# Designing a minibinder for a MarR-type protein

The target is a protein from Actinomycetes with a MarR-type helix-turn-helix domain.

Target sequence: MTNPTETELDFVDEVAVFFADEGMPLISGRVIGWLLISDPPEQSAADLARVLEVSRSSISSSAKLLTPSGLVESVRKRGQRQEYLRIGADGWSRMLANRYAKTTAFRQIVERGLSVLGESSTGRRDRLENVAELYAFLEVELPAMWDRWGQWQASRRP

Its site includes an acidic stretch (Glu6, Asp10, Asp13, Asp21), nonpolar residues (Val17, Ala20, Leu26, Ile27), a loop from Gly23 to Pro25, and a serine cluster (Ser55, Ser57, Ser58, Ser61). The binder has 65 residues and faces this site with two helices.

Starting binder: MRLREVVRAFTRRMDELEEEYEELVESGEASPDDADFALWKANEAYNKAVRRFVVRERRERRRRR

Here is the predicted structure of the unmutated complex.
Amino acid sequence: MTNPTETELDFVDEVAVFFADEGMPLISGRVIGWLLISDPPEQSAADLARVLEVSRSSISSSAKLLTPSGLVESVRKRGQRQEYLRIGADGWSRMLANRYAKTTAFRQIVERGLSVLGESSTGRRDRLENVAELYAFLEVELPAMWDRWGQWQASRRP
Amino acid sequence: MRLREVVRAFTRRMDELEEEYEELVESGEASPDDADFALWKANEAYNKAVRRFVVRERRERRRRR
Repeated sequence: MTNPTETELDFVDEVAVFFADEGMPLISGRVIGWLLISDPPEQSAADLARVLEVSRSSISSSAKLLTPSGLVESVRKRGQRQEYLRIGADGWSRMLANRYAKTTAFRQIVERGLSVLGESSTGRRDRLENVAELYAFLEVELPAMWDRWGQWQASRRP
Repeated sequence: MRLREVVRAFTRRMDELEEEYEELVESGEASPDDADFALWKANEAYNKAVRRFVVRERRERRRRR
């Protein structure tokens, strides 16, 4: 079991600050940061509590927050009651894909807004039209981008 | 004061609050929903403080040049 270096903990804290800007608790961001570089990749609640100097209660709360997105997964080894956390296989890609999955829903709302305004509301349509243009572009480009990522990954696998 | 000191201090304080509210819920002194809301509010306050510190630190680095 490797203790973290100070430079490793500085990385962990930088990750925490990044996610805190989006509303994530600092403890949960530090969990992500350590799981990104830990050896072994899976860590028990006891490991995380020790490394991050927090209670197991705080680790449990973090696990409940982090696992629904698919970024972090909870696993239990055969014959053990102890829960382990790790960055999920493709967890980062899934988390990002989920973050952008709502573009279709918002584009539909924008389209309804343009319908409400109609063609006679010329000056008022501009802001919605700019948003609609961006989302139409993203609706084409994001699936294509994820497809390219998948192909890149498959060609790189050892 | 350095960013890592701020992050670790706020982490420690949030950890203390998590334990405190866990005890209050177990004793029936707080509902689980009330505890979740209180912890969310504390988290928002600490995240806001971290953002202010990061902005201040970036401004100070630019001045030293």

Every structure and binding effect here is computed by a prediction model rather than measured. Each variant makes its swaps in the best design so far and is compared with it.

## Variant 1

What happens when the binder's arginine 4 goes to glutamate and glutamate 19 to leucine, both in helix 1?

Predicted binding is unchanged, and the starting design stays. Glu4 gives up salt bridges to the target's Glu6 and Asp10, leaving like charges close together, but lies against Asp10 and Asp13. Leu19 keeps the contact with target Ser55.

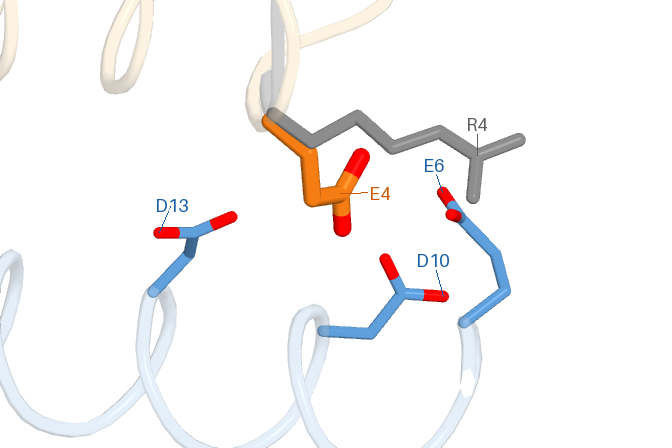
Arginine 4 to glutamate near Glu6, Asp10 and Asp13, with the old side chain gray, the new one orange and target residues blue. These views use one predicted model apiece and draw its polar contacts as dashes; only those that persist from model to model count as bonds in the text.

## Variant 2

What if arginine 4 to glutamate comes with asparagine 43 to glutamate in helix 2?

This variant ranks far worse, with no reliable placement on the target. Asn43 originally rests against target Pro25. Since Glu4 is tolerated in variant 1, suspicion falls on Glu43 or the combination.

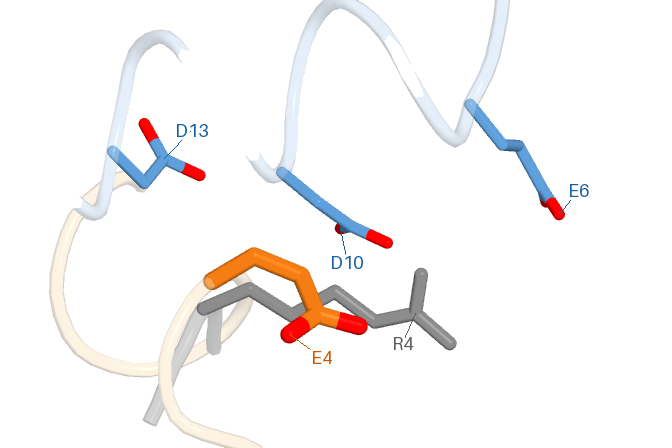
Arginine 4 to glutamate beside target Glu6, Asp10 and Asp13.

## Variant 3

How does the binder fare with glutamate 22 to serine in helix 1 and valine 50 to leucine in helix 2?

Predicted binding is improved, and both swaps carry forward. Ser22 only grazes target Ser57, to which Glu22 hydrogen-bonds. Leu50 keeps target Val17 but loses Leu26, and the binder's Thr11 and Arg51 stop nestling against Ile27 and Asp21, respectively. These losses do not explain the gain.

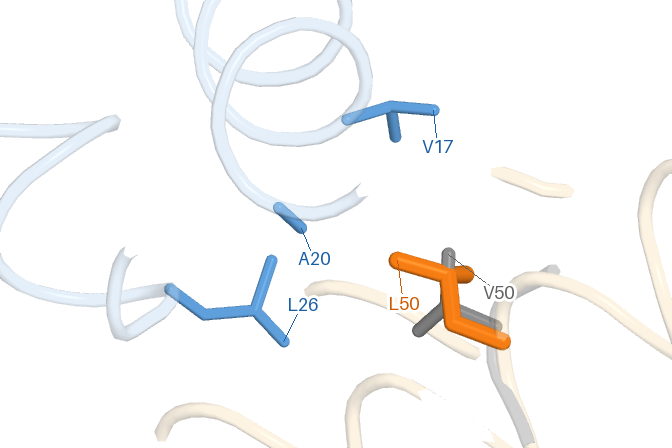
Valine 50 to leucine among target Val17, Ala20 and Leu26.

## Variant 4

What follows from arginine 4 to serine with leucine 50 to phenylalanine?

The pair is predicted to diminish binding sharply. Ser4 touches target Asp13 but forms no salt bridges. Phe50 reaches beyond Val17 to Ala20 and Leu26, while the binder's Asn47 shifts its backbone hydrogen bond from target Ala20 to Gly23. The ring may crowd its neighbor despite touching more of the target.

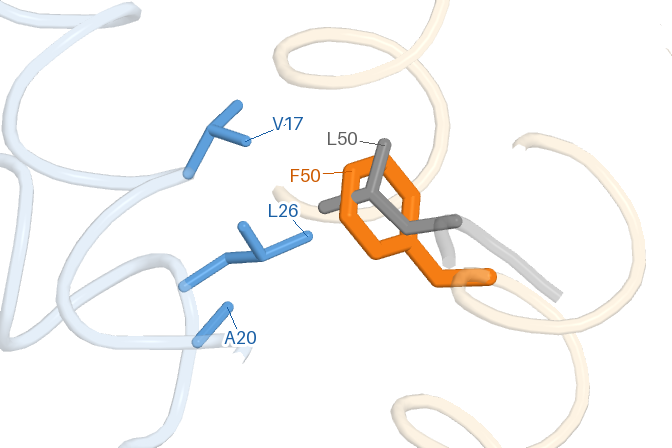
Leucine 50 to phenylalanine among target Val17, Ala20 and Leu26.

## Variant 5

What about glutamate 18 to glutamine in helix 1 and glutamate 44 to methionine in helix 2?

The variant ranks better and becomes the best design so far. Gln18 keeps the hydrogen bond to target Ser61 and the contact with Ser58, and adds Ser57. Met44 settles against target Gly23, which Glu44 only brushes, and the binder's Thr11 regains Ile27. Shedding negative charge may suit this acidic target, though neither swap is tested alone.

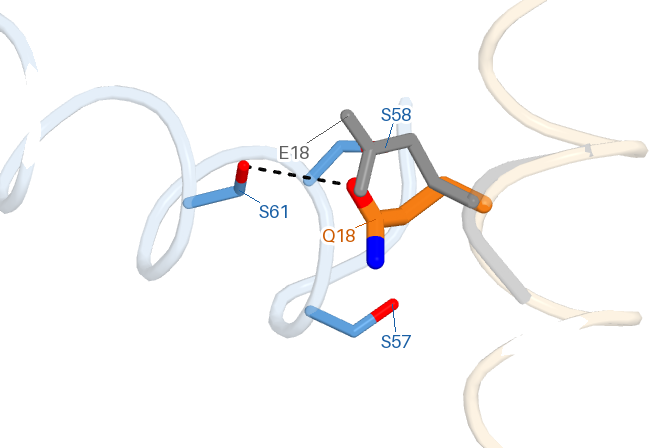
Glutamate 18 to glutamine beside target Ser57, Ser58 and Ser61.

## Variant 6

What comes of glutamine 18 to lysine with arginine 51 to glutamate in helix 2?

Predicted binding is greatly reduced. Lys18 still hydrogen-bonds to target Ser61 but loses Ser58. In the best design so far, Arg51 forms a salt bridge and a backbone hydrogen bond with target Asp21. Glu51 puts a like charge there instead, so repulsion plausibly contributes.

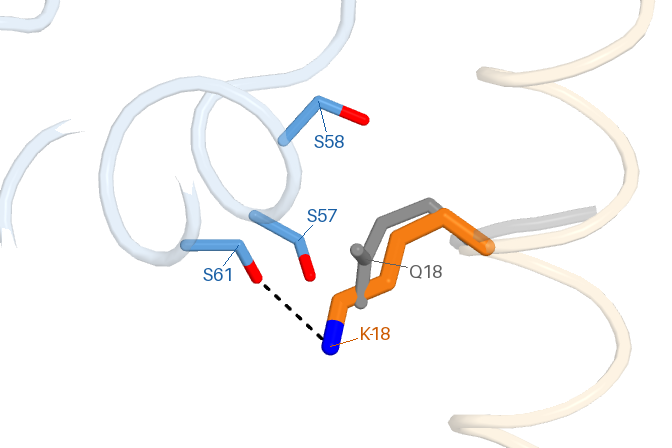
Glutamine 18 to lysine beside target Ser57, Ser58 and Ser61.

## Variant 7

How do serine 22 to aspartate and, in helix 2, glutamate 57 to leucine affect the design?

It ranks about the same, so neither swap is kept. Asp22 restores a hydrogen bond to target Ser57, apparently to little benefit. The binder's own position 57 has no lasting target contact with either side chain.

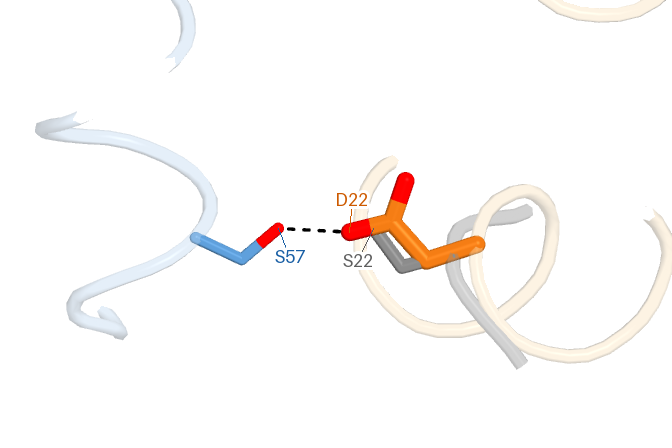
Serine 22 to aspartate beside target Ser57.

## Variant 8

What is the effect of leucine 3 to phenylalanine in helix 1 and valine 54 to leucine in helix 2?

Together they are predicted to diminish binding. Phe3 leans on target Val17 as Leu3 does, and position 54 still only skims it. The extra bulk finds no new partner, and the contacts leave the decline unexplained.

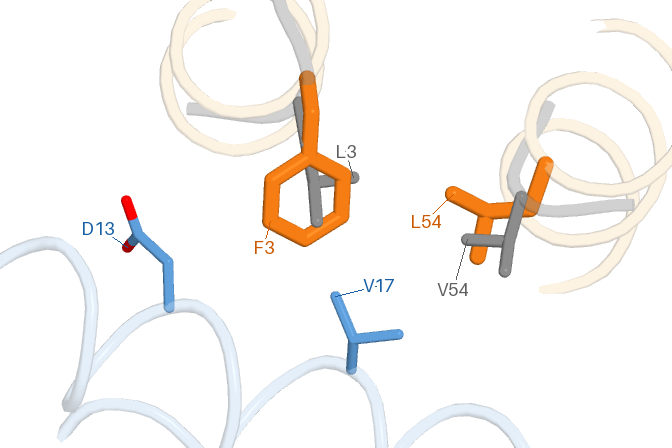
Leucine 3 to phenylalanine and valine 54 to leucine near target Asp13 and Val17.

## Variant 9

What happens with arginine 4 to tyrosine and aspartate 15 to tyrosine, both in helix 1?

The variant ranks far worse, and its position on the target is uncertain. Besides Arg4's salt bridges, it gives up Asp15, which sits against target Val54 and hydrogen-bonds to Ser58 and to Ser55's side chain and backbone. A bulky ring probably cannot reproduce that compact network.

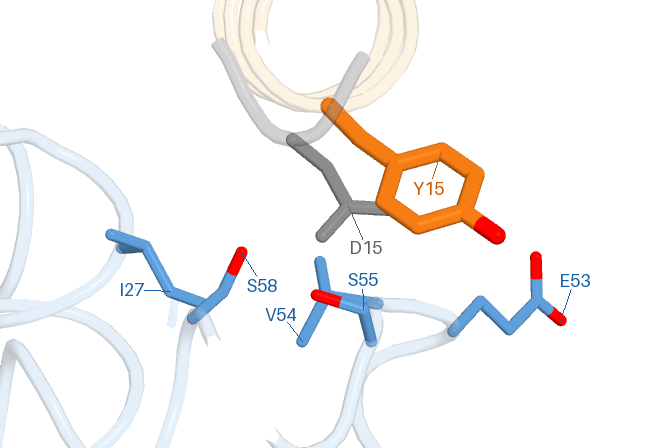
Aspartate 15 to tyrosine near target Val54, Ser55 and Ser58.

## Variant 10

What if helix 2 takes asparagine 47 to glutamine and valine 54 to phenylalanine?

Predicted binding is strongly reduced. Asn47 hydrogen-bonds to the target backbone at Ala20 and Met24, whereas the longer Gln47 bonds at Gly23 and Met24. Phe54 meets target Val17 while the binder's Leu3 loses it. Either rearrangement could be costly.

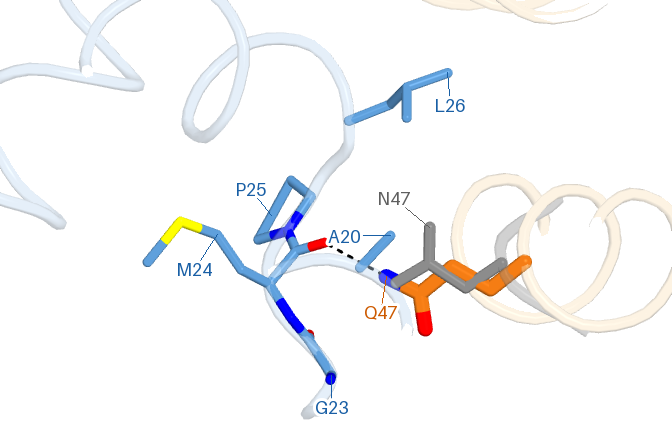
Asparagine 47 to glutamine near target Ala20, Gly23 and Met24.

## Variant 11

Where do arginine 4 to lysine and asparagine 43 to aspartate leave the design?

Predicted binding holds steady, and the swaps are not kept. Lys4 retains the salt bridge to target Asp10, though not Glu6. Asp43, close to asparagine in shape, still rests on target Pro25, suggesting that length matters more here than charge.

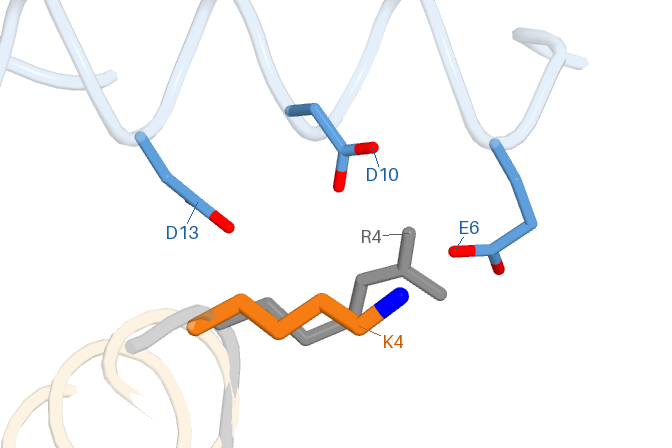
Arginine 4 to lysine beside target Glu6, Asp10 and Asp13.

## Variant 12

How does arginine 8 to tyrosine in helix 1 fare with asparagine 43 to phenylalanine?

The pair ranks far worse, leaving no trustworthy model of the complex. Arg8, though near the target's positive Arg30, bridges to Glu6 and Asp13 and touches Leu9. Tyrosine cannot supply that charge, and Phe43 may be too large beside target Pro25.

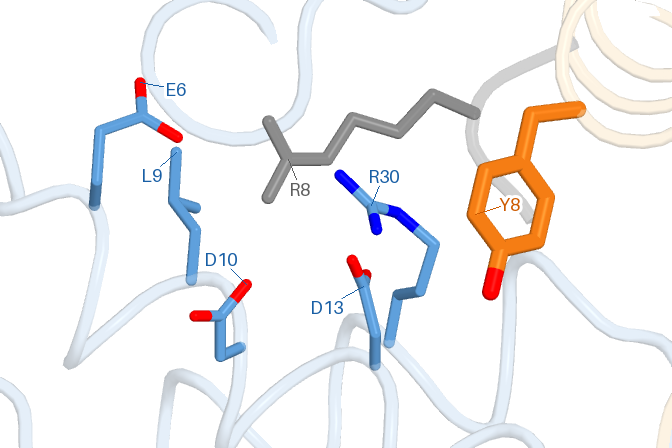
Arginine 8 to tyrosine, overlaid on the earlier design's pose, near target Glu6, Leu9, Asp13 and Arg30.

## Variant 13

What results from arginine 4 to asparagine with methionine 14 to proline in helix 1?

Predicted binding is severely reduced, with no dependable placement. Asn4 cannot form Arg4's salt bridges, but variant 1 manages without them. Met14 hardly reaches target Ile27, so a likelier cause is proline disrupting the middle of the helix.

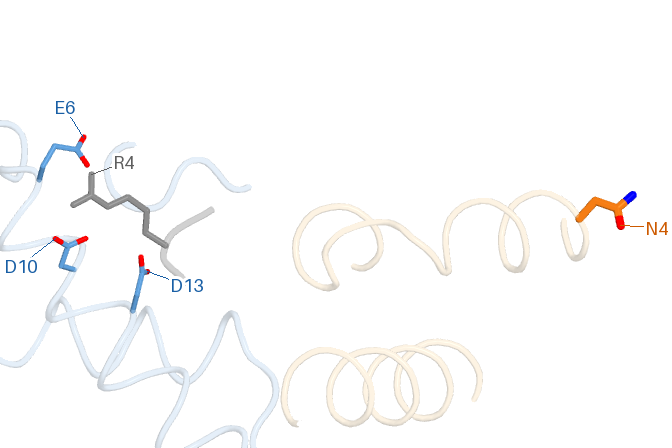
Arginine 4 to asparagine, overlaid on the earlier design's pose, near target Glu6, Asp10 and Asp13.

## Variant 14

What about arginine 4 to proline with arginine 51 to leucine?

Predicted binding is essentially unchanged, and the best design so far stands. Pro4 only grazes target Asp10 and Asp13, and Leu51 lies against Asp21 without a salt bridge. Both arginines therefore seem dispensable. Proline is generally easier to accommodate in a helix's first turn than in its middle.

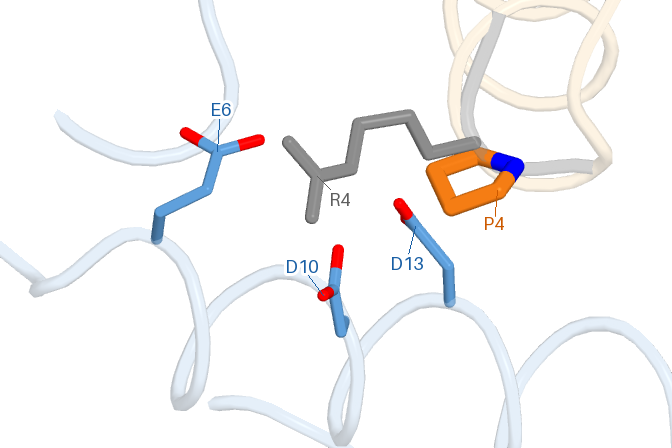
Arginine 4 to proline beside target Glu6, Asp10 and Asp13.

## Variant 15

What happens when aspartate 15 to tyrosine joins glutamate 19 to glutamine?

The variant ranks far worse and cannot be placed with confidence. Glu19 touches target Ser55, but even leucine is tolerated there in variant 1. Losing Asp15's hydrogen bonds to the target's serines is the more plausible cause.

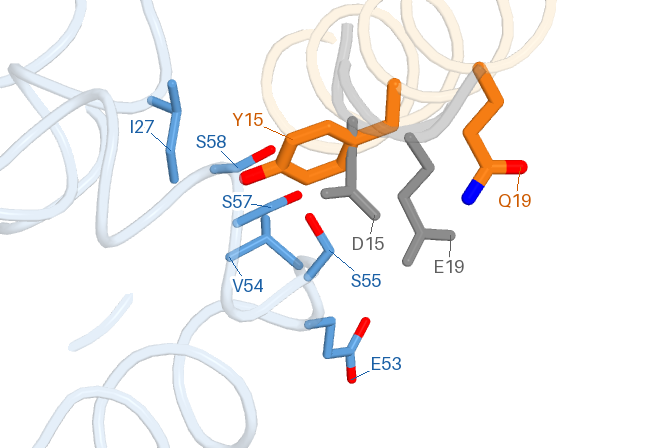
Aspartate 15 to tyrosine and glutamate 19 to glutamine near target Val54, Ser55, Ser57 and Ser58.

## Variant 16

How does helix 1 respond to threonine 11 to serine and glutamate 19 to alanine?

Predicted binding is reduced. Lacking threonine's methyl group, Ser11 loses target Ile27, although it gains a hydrogen bond to Arg30. Ala19 no longer reaches target Ser55, and the binder's Gln18 slips off Ser58. The new bond apparently cannot offset the looser fit.

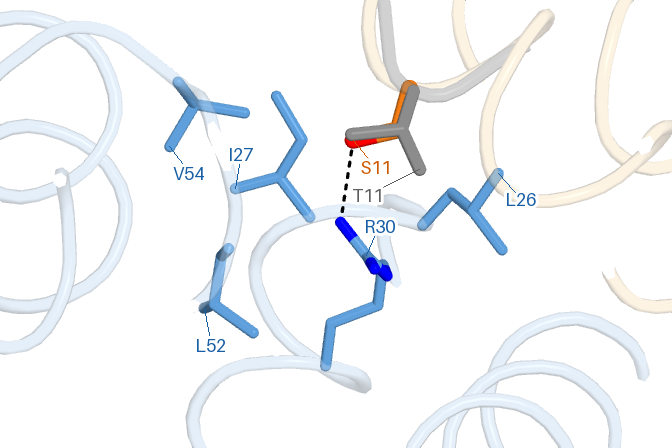
Threonine 11 to serine near target Leu26, Ile27 and Arg30.

## Variant 17

What follows from aspartate 15 to glutamate with valine 54 to serine?

These swaps are predicted to diminish binding greatly, and the docking becomes uncertain. Glu15 keeps the charge, but its extra carbon may misalign it with target Ser55 and Ser58. Ser54 also removes a nonpolar group near target Val17, so the cause is not isolated.

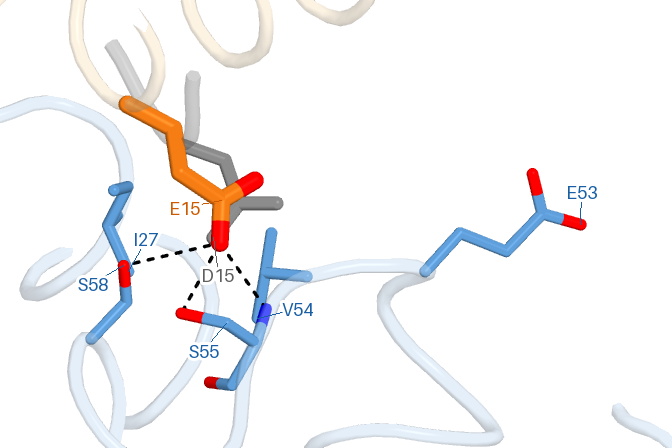
Aspartate 15 to glutamate near target Val54, Ser55 and Ser58.

## Variant 18

What is the effect of aspartate 15 to serine and glutamine 18 to threonine?

The variant ranks worse. Ser15 preserves the hydrogen bonds to target Ser55 but loses Ser58, while the shorter Thr18 still touches Ser57 and Ser58 but no longer bonds to Ser61. Small polar side chains seem to maintain only part of the network.

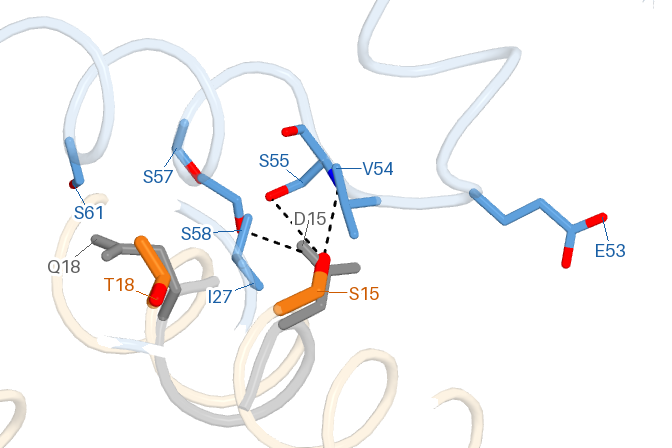
Aspartate 15 to serine and glutamine 18 to threonine near target Ser55, Ser57, Ser58 and Ser61.

## Variant 19

What comes of aspartate 15 to arginine with serine 22 to glutamate?

Predicted binding is drastically reduced, with no convincing arrangement of the complex. Glu22 merely restores the starting residue near target Ser57. The likelier culprit is Arg15, a long, positive side chain replacing a short acceptor of the target's serine hydrogen bonds.

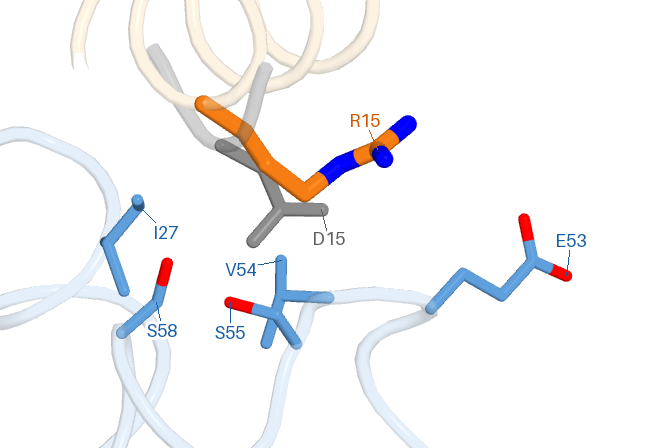
Aspartate 15 to arginine near target Val54, Ser55 and Ser58.

## What this target wants

The overall best is variant 5, which ranks far better than the start and has a confidently predicted interface. It carries glutamate 18 to glutamine, glutamate 22 to serine, glutamate 44 to methionine and valine 50 to leucine.

Final binder: MRLREVVRAFTRRMDELQEEYSELVESGEASPDDADFALWKANMAYNKALRRFVVRERRERRRRR

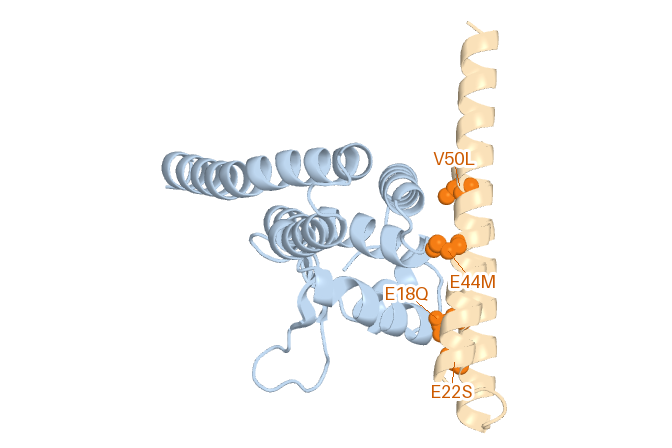
The final complex, with the target pale blue, the binder pale orange and side chains that differ from the start as orange spheres.

Because the swaps come in pairs, individual preferences are inferences. On helix 1, the predictions most consistently favor a short hydrogen-bond acceptor, Asp15, against target Ser55 and Ser58. They also favor Gln18 reaching target Ser61, Thr11 against Ile27, positive Arg8 by Glu6 and Asp13, and enough length at position 19 to touch Ser55.

On helix 2, they favor asparagine or aspartate at position 43 beside target Pro25, Met44 against Gly23, and Asn47 bonding to the backbone of Ala20 and Met24. Moderately sized nonpolar residues, the binder's Leu3, Leu50 and Val54, suit the area around target Val17.

Positions 4, 22 and 57 appear more flexible, and position 51 accepts leucine. The predictions argue against longer side chains at 15, 43 and 47, aromatic rings around target Val17, a negative charge facing target Asp21, and proline in the middle of helix 1.